# Mutating a minibinder against a metal dependent phosphohydrolase

Target, the metal dependent phosphohydrolase of Desulfofervidus auxilii: MERNIGRAETGIETKQITIPSPKECLYLLKKYEVYPHIIIHSKQVARIAMFLAKELKKQKMALNLDLVEAGALLHDIAKTYSIEHPGVQHTIKGAEWLERLGYYEVADIVRSHVDLPEELSIDEKTIVNYADKRVKHDIIVSVEERFEDLFKRYGQTEEKYRYLKQLYKRSKRLESLIFSYLSFGPEFINNL

Starting binder, 64 residues: GDDFDDFDDFGGSLKDVYKDWIDFYSKKYPDNPDVKKAKEFSDSDEEEARFWLRKAFKSILKEL

The predicted pose of the binder on its target:
């Protein structure tokens, strides 16, 4: 049972860190009627993200595995809604739903799972972000293959092309950063 | 996650991509009766195909 520890006189100011279990994540995906192919995609993303997080944790990184798993499973929770309601960003809507449920740390991952900042680090958010770029539909692909598809589908305007080019460069840098801590290269993910 | 507004691996609005989705579901869930019905109408009746595809979403979700 997780406790909600607010600003108490315990000498420590903490937020309640509440992370849904994988079973609760699946319940939420069903409750929000996420399309089955998006659920399948999110499970594959979680599989890759959890593999990487566990390997990085062996390298002494402070990573919350429950947060990685829930973030990956739920990152597209509002995608069905955004597809059915043009103009709604699934990152923002999904984060709002999760915040109302008290899942603030998962909501942060969901809000930020698309974009990457110029300054990169390895944490639960960037691991999920990377894993998402290794999956097209339900199939594991290289970052290169993923972005070839994204450029084809969405690179029709100068603005979108420049954004995708920047995101691709940052995603390749994130890949290099992650695997710099590991004894294998990105191609190893293809064998999962 | 798919990264832009309305973008995912299947792209576009449901009206524009439902055939691609029906093909995916037909390969993944070939024995689902709602998927079979959606495939039956995929090239002949968009409204009927989309109706059965939506029913397929619900029936598949119960089994996940």
């Amino acid at each position: 049972m997780e406790r909600n520890i607010g600003r108490a006189e315990t000498g420590i100011e903490t937020k309640q860190i509440t992370i849904p279990s994988p079973k609760e994540c699946l319940y939420l995906l069903k409750k929000y009627e996420v399309y089955p192919h998006i659920i399948i995609h999110s499970k594959q993303v979680a599989r890759i993200a959890m593999f990487l997080a566990k390997e990085l944790k062996k390298q002494k990184m402070a990573l919350n595995l429950d947060l990685v798993e829930a973030g990956a499973l739920l990152h597209d929770i509002a995608k069905t809604y955004s597809i059915e309601h043009p103009g709604v960003q699934h990152t923002i809507k999904g984060a709002e739903w999760l915040e109302r449920l008290g899942y603030y740390e998962v909501a942060d991952i969901v809000r930020s799972h698309v974009d990457l900042p110029e300054e990169l680090s390895i944490d639960e958010k960037t691991i999920v972000n990377y894993a998402d770029k290794r999956v097209k539909h339900d199939i594991i692909v290289s970052v290169e293959e993923r972005f070839e598809d994204l450029f084809k589908r969405y690179g029709q305007t100068e603005e979108k092309y420049r954004y995708l080019k920047q995101l691709y460069k940052r995603s390749k840098r994130l890949e290099s950063l992650i695997f710099s801590y590991l004894s294998f290269g990105p191609e190893f993910i293809n064998n999962l | 996650g798919d990264d832009f507004d309305d973008f995912d691996d299947f792209g576009g609005s449901l009206k524009d991509v439902y055939k691609d989705w029906i093909d995916f579901y037909s390969k993944k869930y070939p024995d689902n009766p709602d998927v079979k019905k959606a495939k039956e109408f995929s090239d002949s009746d968009e409204e009927e195909a989309r109706f059965w595809l939506r029913k397929a979403f619900k029936s598949i979700l119960k089994e996940l």

The site centred on target Y35, P36 and H37, which were covered by the binder's W21, F24 and Y25 from helix 2 and F57, I60 and L61 from helix 4. The binder's acidic N-terminal loop and helix 1 reached toward target K79, R146 and Y154.

Nothing was measured: all structures and effects on binding were computed predictions. Each candidate was compared with the parent sequence, the best design up to that point.

## 1. Y to L at position 25, F to V at position 57

This candidate scored below the parent sequence. Binder Y25 had touched target P36 and hydrogen-bonded to H37, while binder F57 lay against target Y35 and P36. The candidate could not be placed reliably, so the loss of that packing is only a plausible cause.

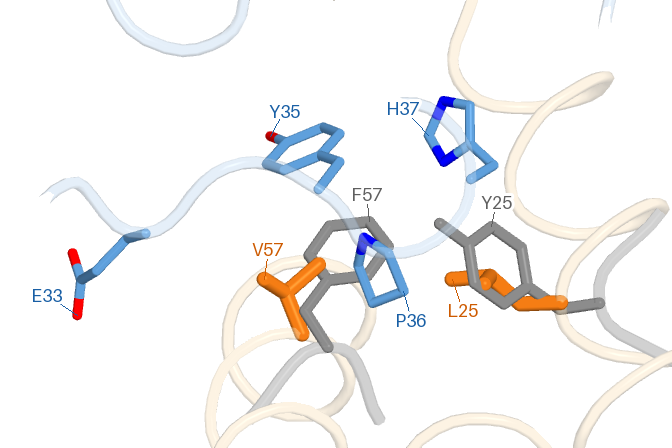
Binder Y25 to L and F57 to V near target Y35, P36 and H37, with old side chains gray, new ones orange and target residues blue. The close-ups each come from a single predicted structure, whose polar contacts are dashed; a bond that most other predictions lack is treated as absent in the text.

## 2. D to S at position 3, Y to Q at position 25

The pair made a far poorer predicted binder, with no trustworthy pose. Binder D3 had rested on target V114. Glutamine at 25 can hydrogen-bond but lacks a ring to cover target P36 and H37, which may have mattered.

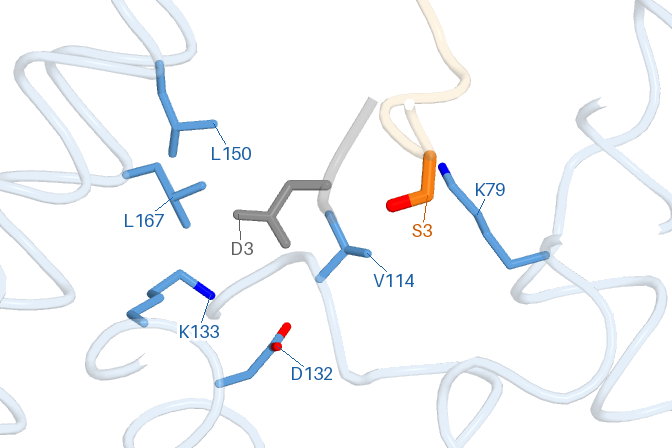
Binder D3 to S, laid onto the parent's pose, near target K79, V114 and D132.

## 3. D to Y at position 3, W to T at position 21

Predicted binding was about the same. Binder position 3 moved from target V114 to H37, while the small T21 lost target Y35 and only grazed H37. A gain may have offset a loss.

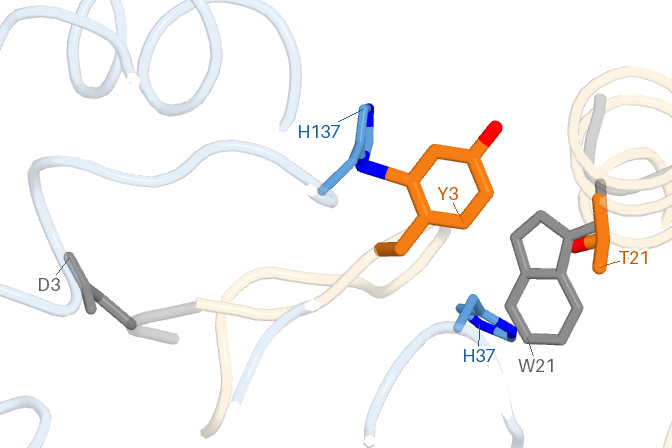
Binder D3 to Y and W21 to T near target H37 and H137, with the old binder laid onto the new pose.

## 4. D to Q at position 5, L to T at position 14

The candidate scored level with the parent sequence. Binder D5 had only brushed target Q89, and Q5, L14 and T14 had no lasting target contact. A new salt bridge from binder D6 to target K79 brought no evident benefit.

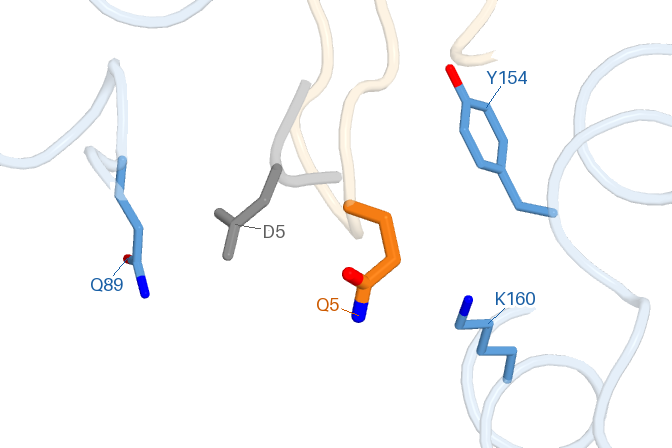
Binder D5 to Q, with target Q89, Y154 and K160.

## 5. Y to K at position 25, L to E at position 64

The modelled interface deteriorated sharply, leaving no dependable pose. Binder Y25 had covered target P36 and H37, and the binder's terminal L64 had touched target I39, its backbone hydrogen-bonding to K30. Charges probably suited these packing roles poorly, though the two mutations' effects could not be separated.

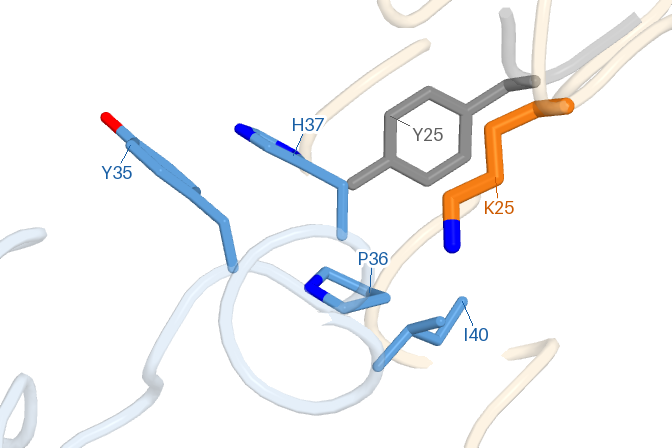
Binder Y25 to K, laid onto the parent's pose, near target P36, H37 and I40.

## 6. D to G at position 2

This mutation made little difference to predicted binding. The binder's loop lost its salt bridge to target R146 and the pose shifted. Binder F4 traded target K160 and Y163 for H37 and H137, and binder W21 reached target I83, possibly compensating.

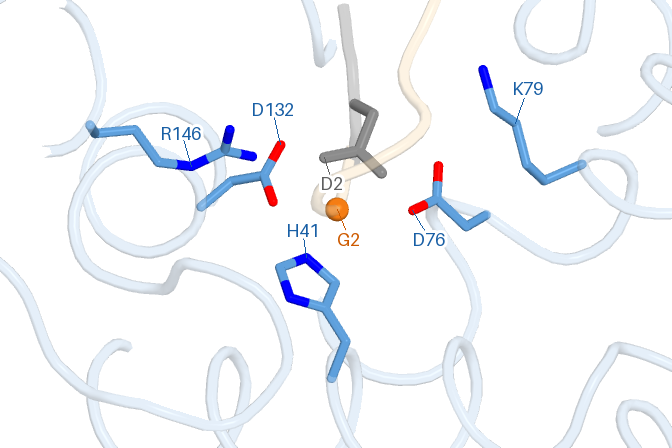
Binder D2 to G, with target D76, D132 and R146.

## 7. D to E at position 2

The result was a comparable predicted binder. Glutamate kept the charge but found no steady partner, again suggesting that the bridge to target R146 was dispensable.

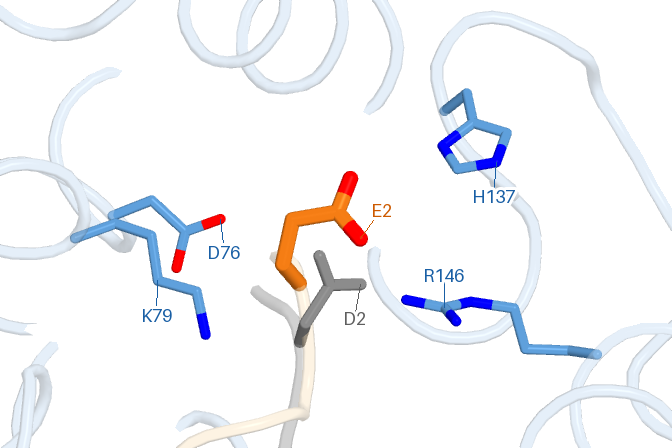
Binder D2 to E, with target K79, H137 and R146.

## 8. G to N at position 1

The modelled interface neither improved nor deteriorated appreciably. The backbone of binder G1 had hydrogen-bonded to target H75, D76 and D132, whereas asparagine held no persistent contact. Those bonds apparently contributed little.

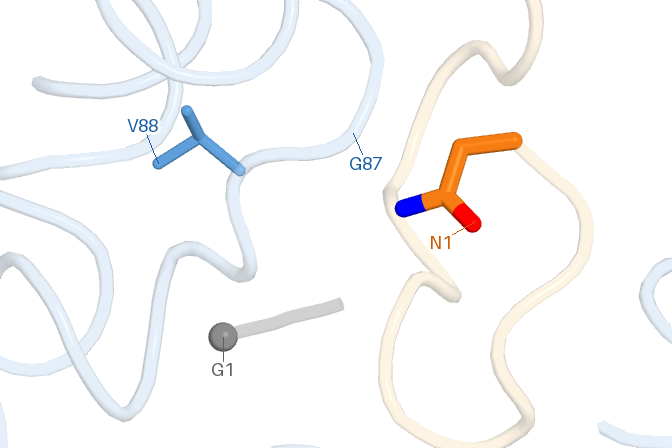
Binder G1 to N near target G87 and V88, with the old binder laid onto the new pose.

## 9. G to R at position 1

Arginine scored about the same as glycine. It gave up the same backbone bonds and merely skimmed target E159 and Y163. Elsewhere, binder D5 gained a hydrogen bond to target H90, and binder L61 left target E33.

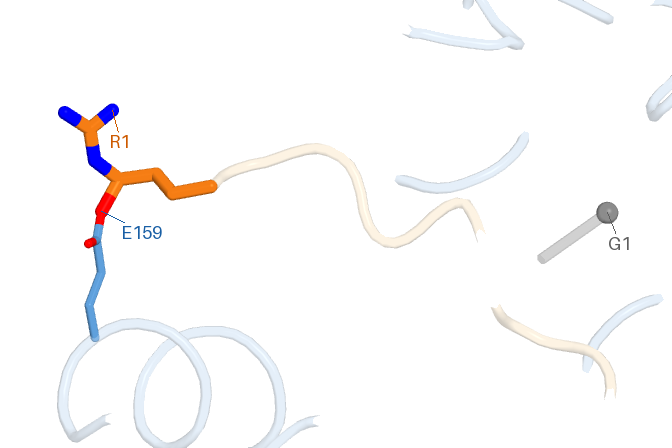
Binder G1 to R near target E159, with the old binder laid onto the new pose.

## 10. D to Q at position 5

Predicted binding hardly changed. Binder Q5 settled against target Q89, which D5 had only brushed, and its backbone hydrogen-bonded to target H90. Binder D3 and D6 gained salt bridges to target K160 and K79, respectively. These added contacts did not explain the flat outcome.

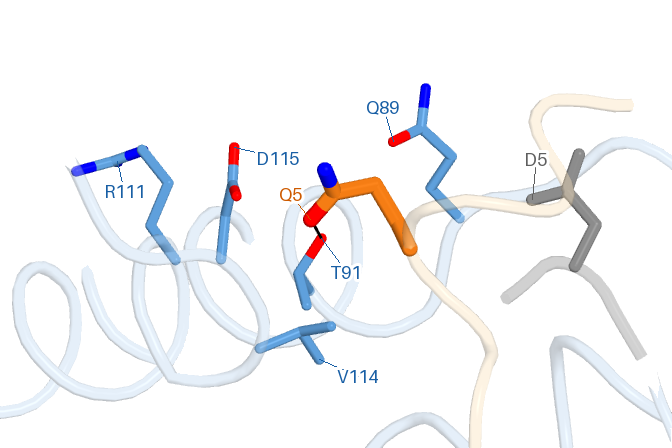
Binder D5 to Q near target Q89, T91 and V114, with the old binder laid onto the new pose.

## 11. F to M at position 57

This candidate scored far above the parent sequence and replaced it. Binder M57 lay against target Y35 and P36, just as phenylalanine had, while binder F4 exchanged target K160 for L150 and L167. Flexible methionine may have fitted the two target rings more closely, but the contacts alone did not explain so large a gain.

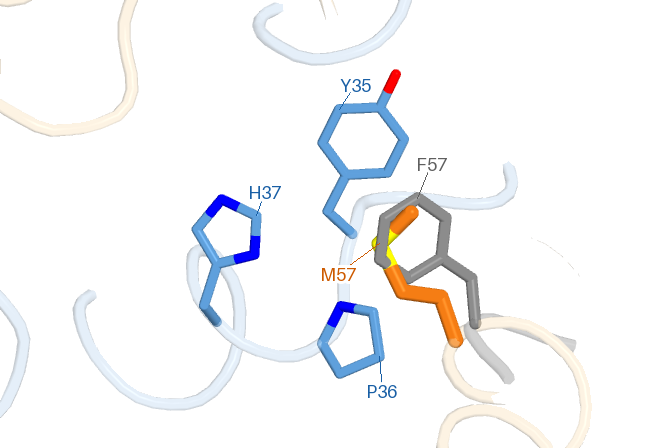
Binder F57 to M, with target Y35, P36 and H37.

## 12. D to G at position 5

Against the new parent sequence, the candidate scored about even. In that parent, binder D5 touched target K79 and hydrogen-bonded to H90; glycine offered only a backbone bond to K79. New hydrogen bonds from binder G1 to target H41 and binder R54 to target Y35 perhaps made up the difference.

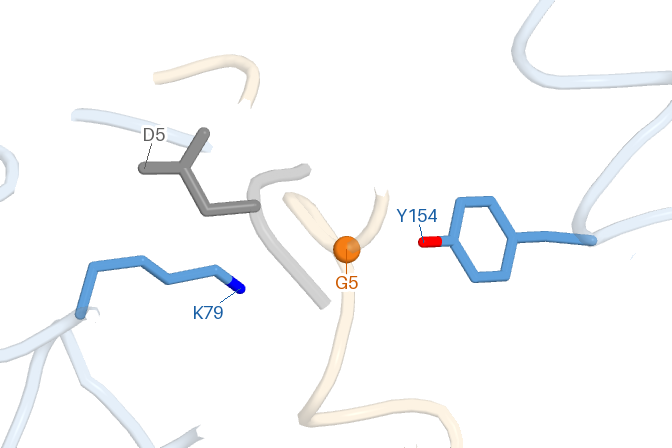
Binder D5 to G near target K79 and Y154, with the old binder laid onto the new pose.

## 13. L to Y at position 61

The modelled interface deteriorated. Binder L61 had rested on target K30 and E33; tyrosine touched K30 and P36 and hydrogen-bonded to K30 and the V34 backbone. However, binder F4 lost target L167 and binder K28 lost target I40, so the bulkier ring may have disturbed the wider fit.

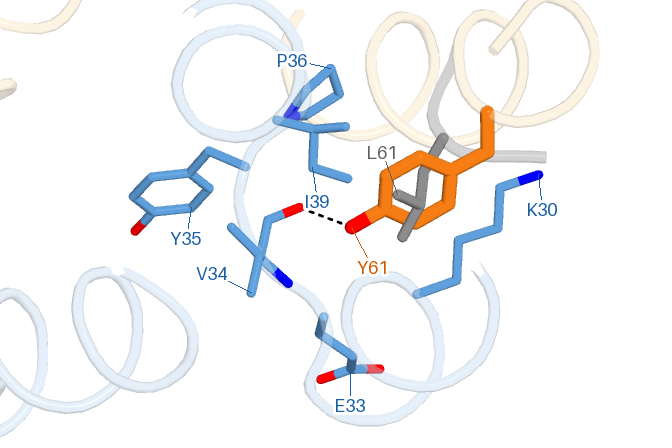
Binder L61 to Y, with target K30, E33, V34 and P36.

## 14. W to F at position 21

Phenylalanine gave a poorer predicted binder. It kept target Y35 and H37 but no longer reached I83. The pose shifted, separating binder F4 from target Y163 and binder K28 from target I40. Tryptophan's larger surface probably helped seat this parent, although the starting design, which lacked that I83 contact, had tolerated threonine alongside Y3.

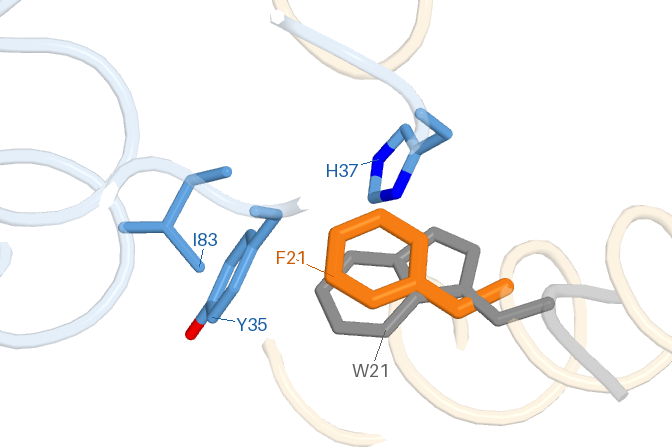
Binder W21 to F, with target Y35, H37 and I83.

## 15. W to F at position 21, R to K at position 54

Together these scored far below the parent sequence. Binder F21 again missed target I83, and binder K54 lost arginine's salt bridge to target E84. Binder K28 and Y29 both left target I40. Since F21 alone cost less, the shorter lysine likely added to the damage despite keeping the charge.

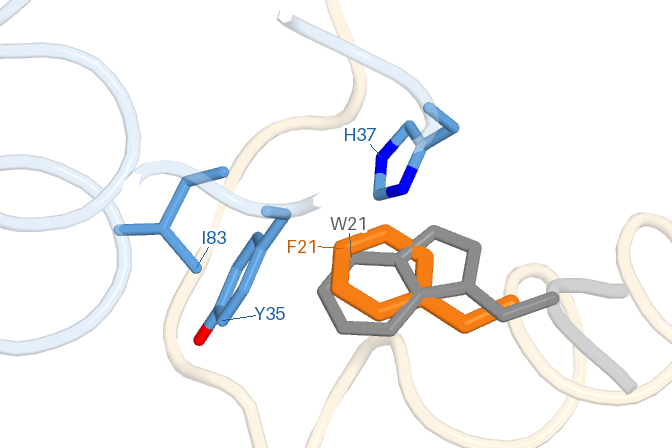
Binder W21 to F in the double mutant, with target Y35, H37 and I83.

## 16. D to G at position 2, F to W at position 24

The modelled interface improved, and both mutations joined M57 in the parent sequence. Binder W24 kept target H37, H137 and D138, added I40, and hydrogen-bonded to D138, which phenylalanine's ring cannot do. Binder G2 made only glancing contacts where D2 had engaged target D76 and V114. The pose shifted, bringing binder D3 and F4 onto target H137. G2 had been neutral in candidate 6, which points toward W24, but that involved a different parent and W24 was never tried alone.

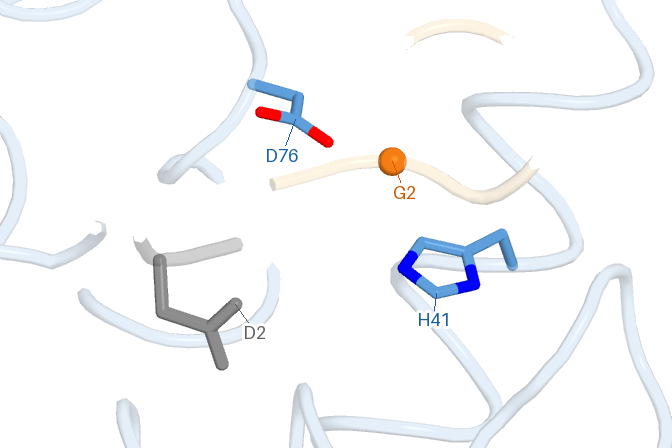
Binder D2 to G near target H41 and D76, with the old binder laid onto the new pose.

## 17. K to V at position 28

This candidate roughly matched the parent sequence and was not carried forward. Binder K28 had formed a salt bridge with target D138, while valine made no stable contact. The bridge seemed expendable, perhaps because binder W24 also engaged that aspartate.

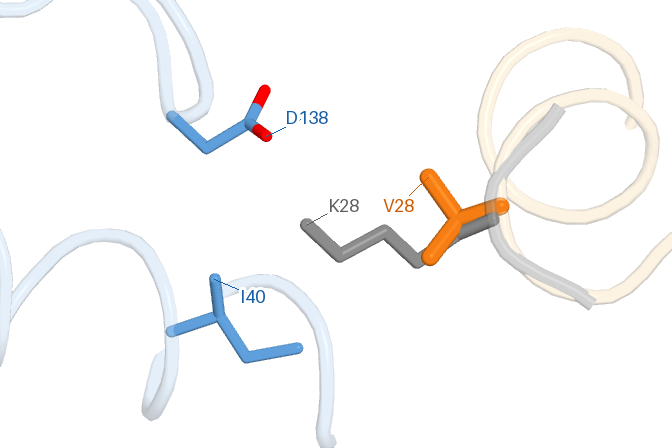
Binder K28 to V, with target I40 and D138.

## The final design and the target's preferences

Candidate 16 was the best overall, a far better predicted binder than the start, with a confidently modelled interface. It carried D to G at position 2, F to W at position 24 and F to M at position 57.

Final sequence: GGDFDDFDDFGGSLKDVYKDWIDWYSKKYPDNPDVKKAKEFSDSDEEEARFWLRKAMKSILKEL

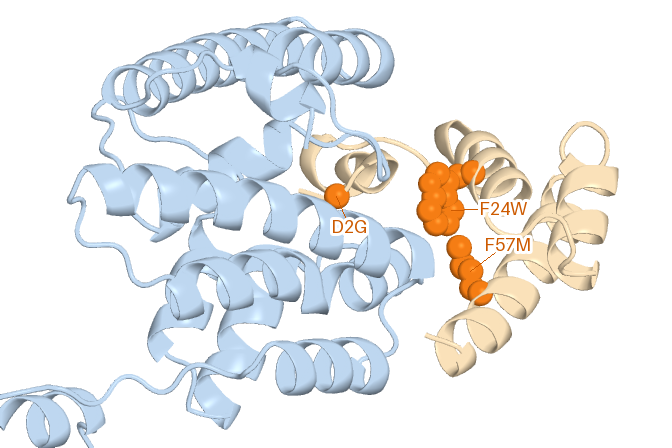
The whole final complex, with the target pale blue, the binder pale orange and side chains that differ from the start as orange spheres.

The predictions favored aromatic and nonpolar packing from binder helices 2 and 4 around target Y35, P36 and H37. Methionine at binder position 57 was the clearest single gain. Also favored were tryptophan at 21, reaching target I83, and, together with G2, tryptophan at 24, bonding to target D138. Tyrosine at binder position 25 appeared worth keeping for its ring and its hydrogen bonds to target H37, although it was only ever replaced alongside another mutation.

The predictions disfavored tyrosine in place of binder L61 and phenylalanine in place of W21, especially with lysine replacing R54. Mutations at binder positions 1, 2, 5 and 28 changed little on their own, so polar contacts there appeared to matter less than well-fitted side chains around target Y35 to H37.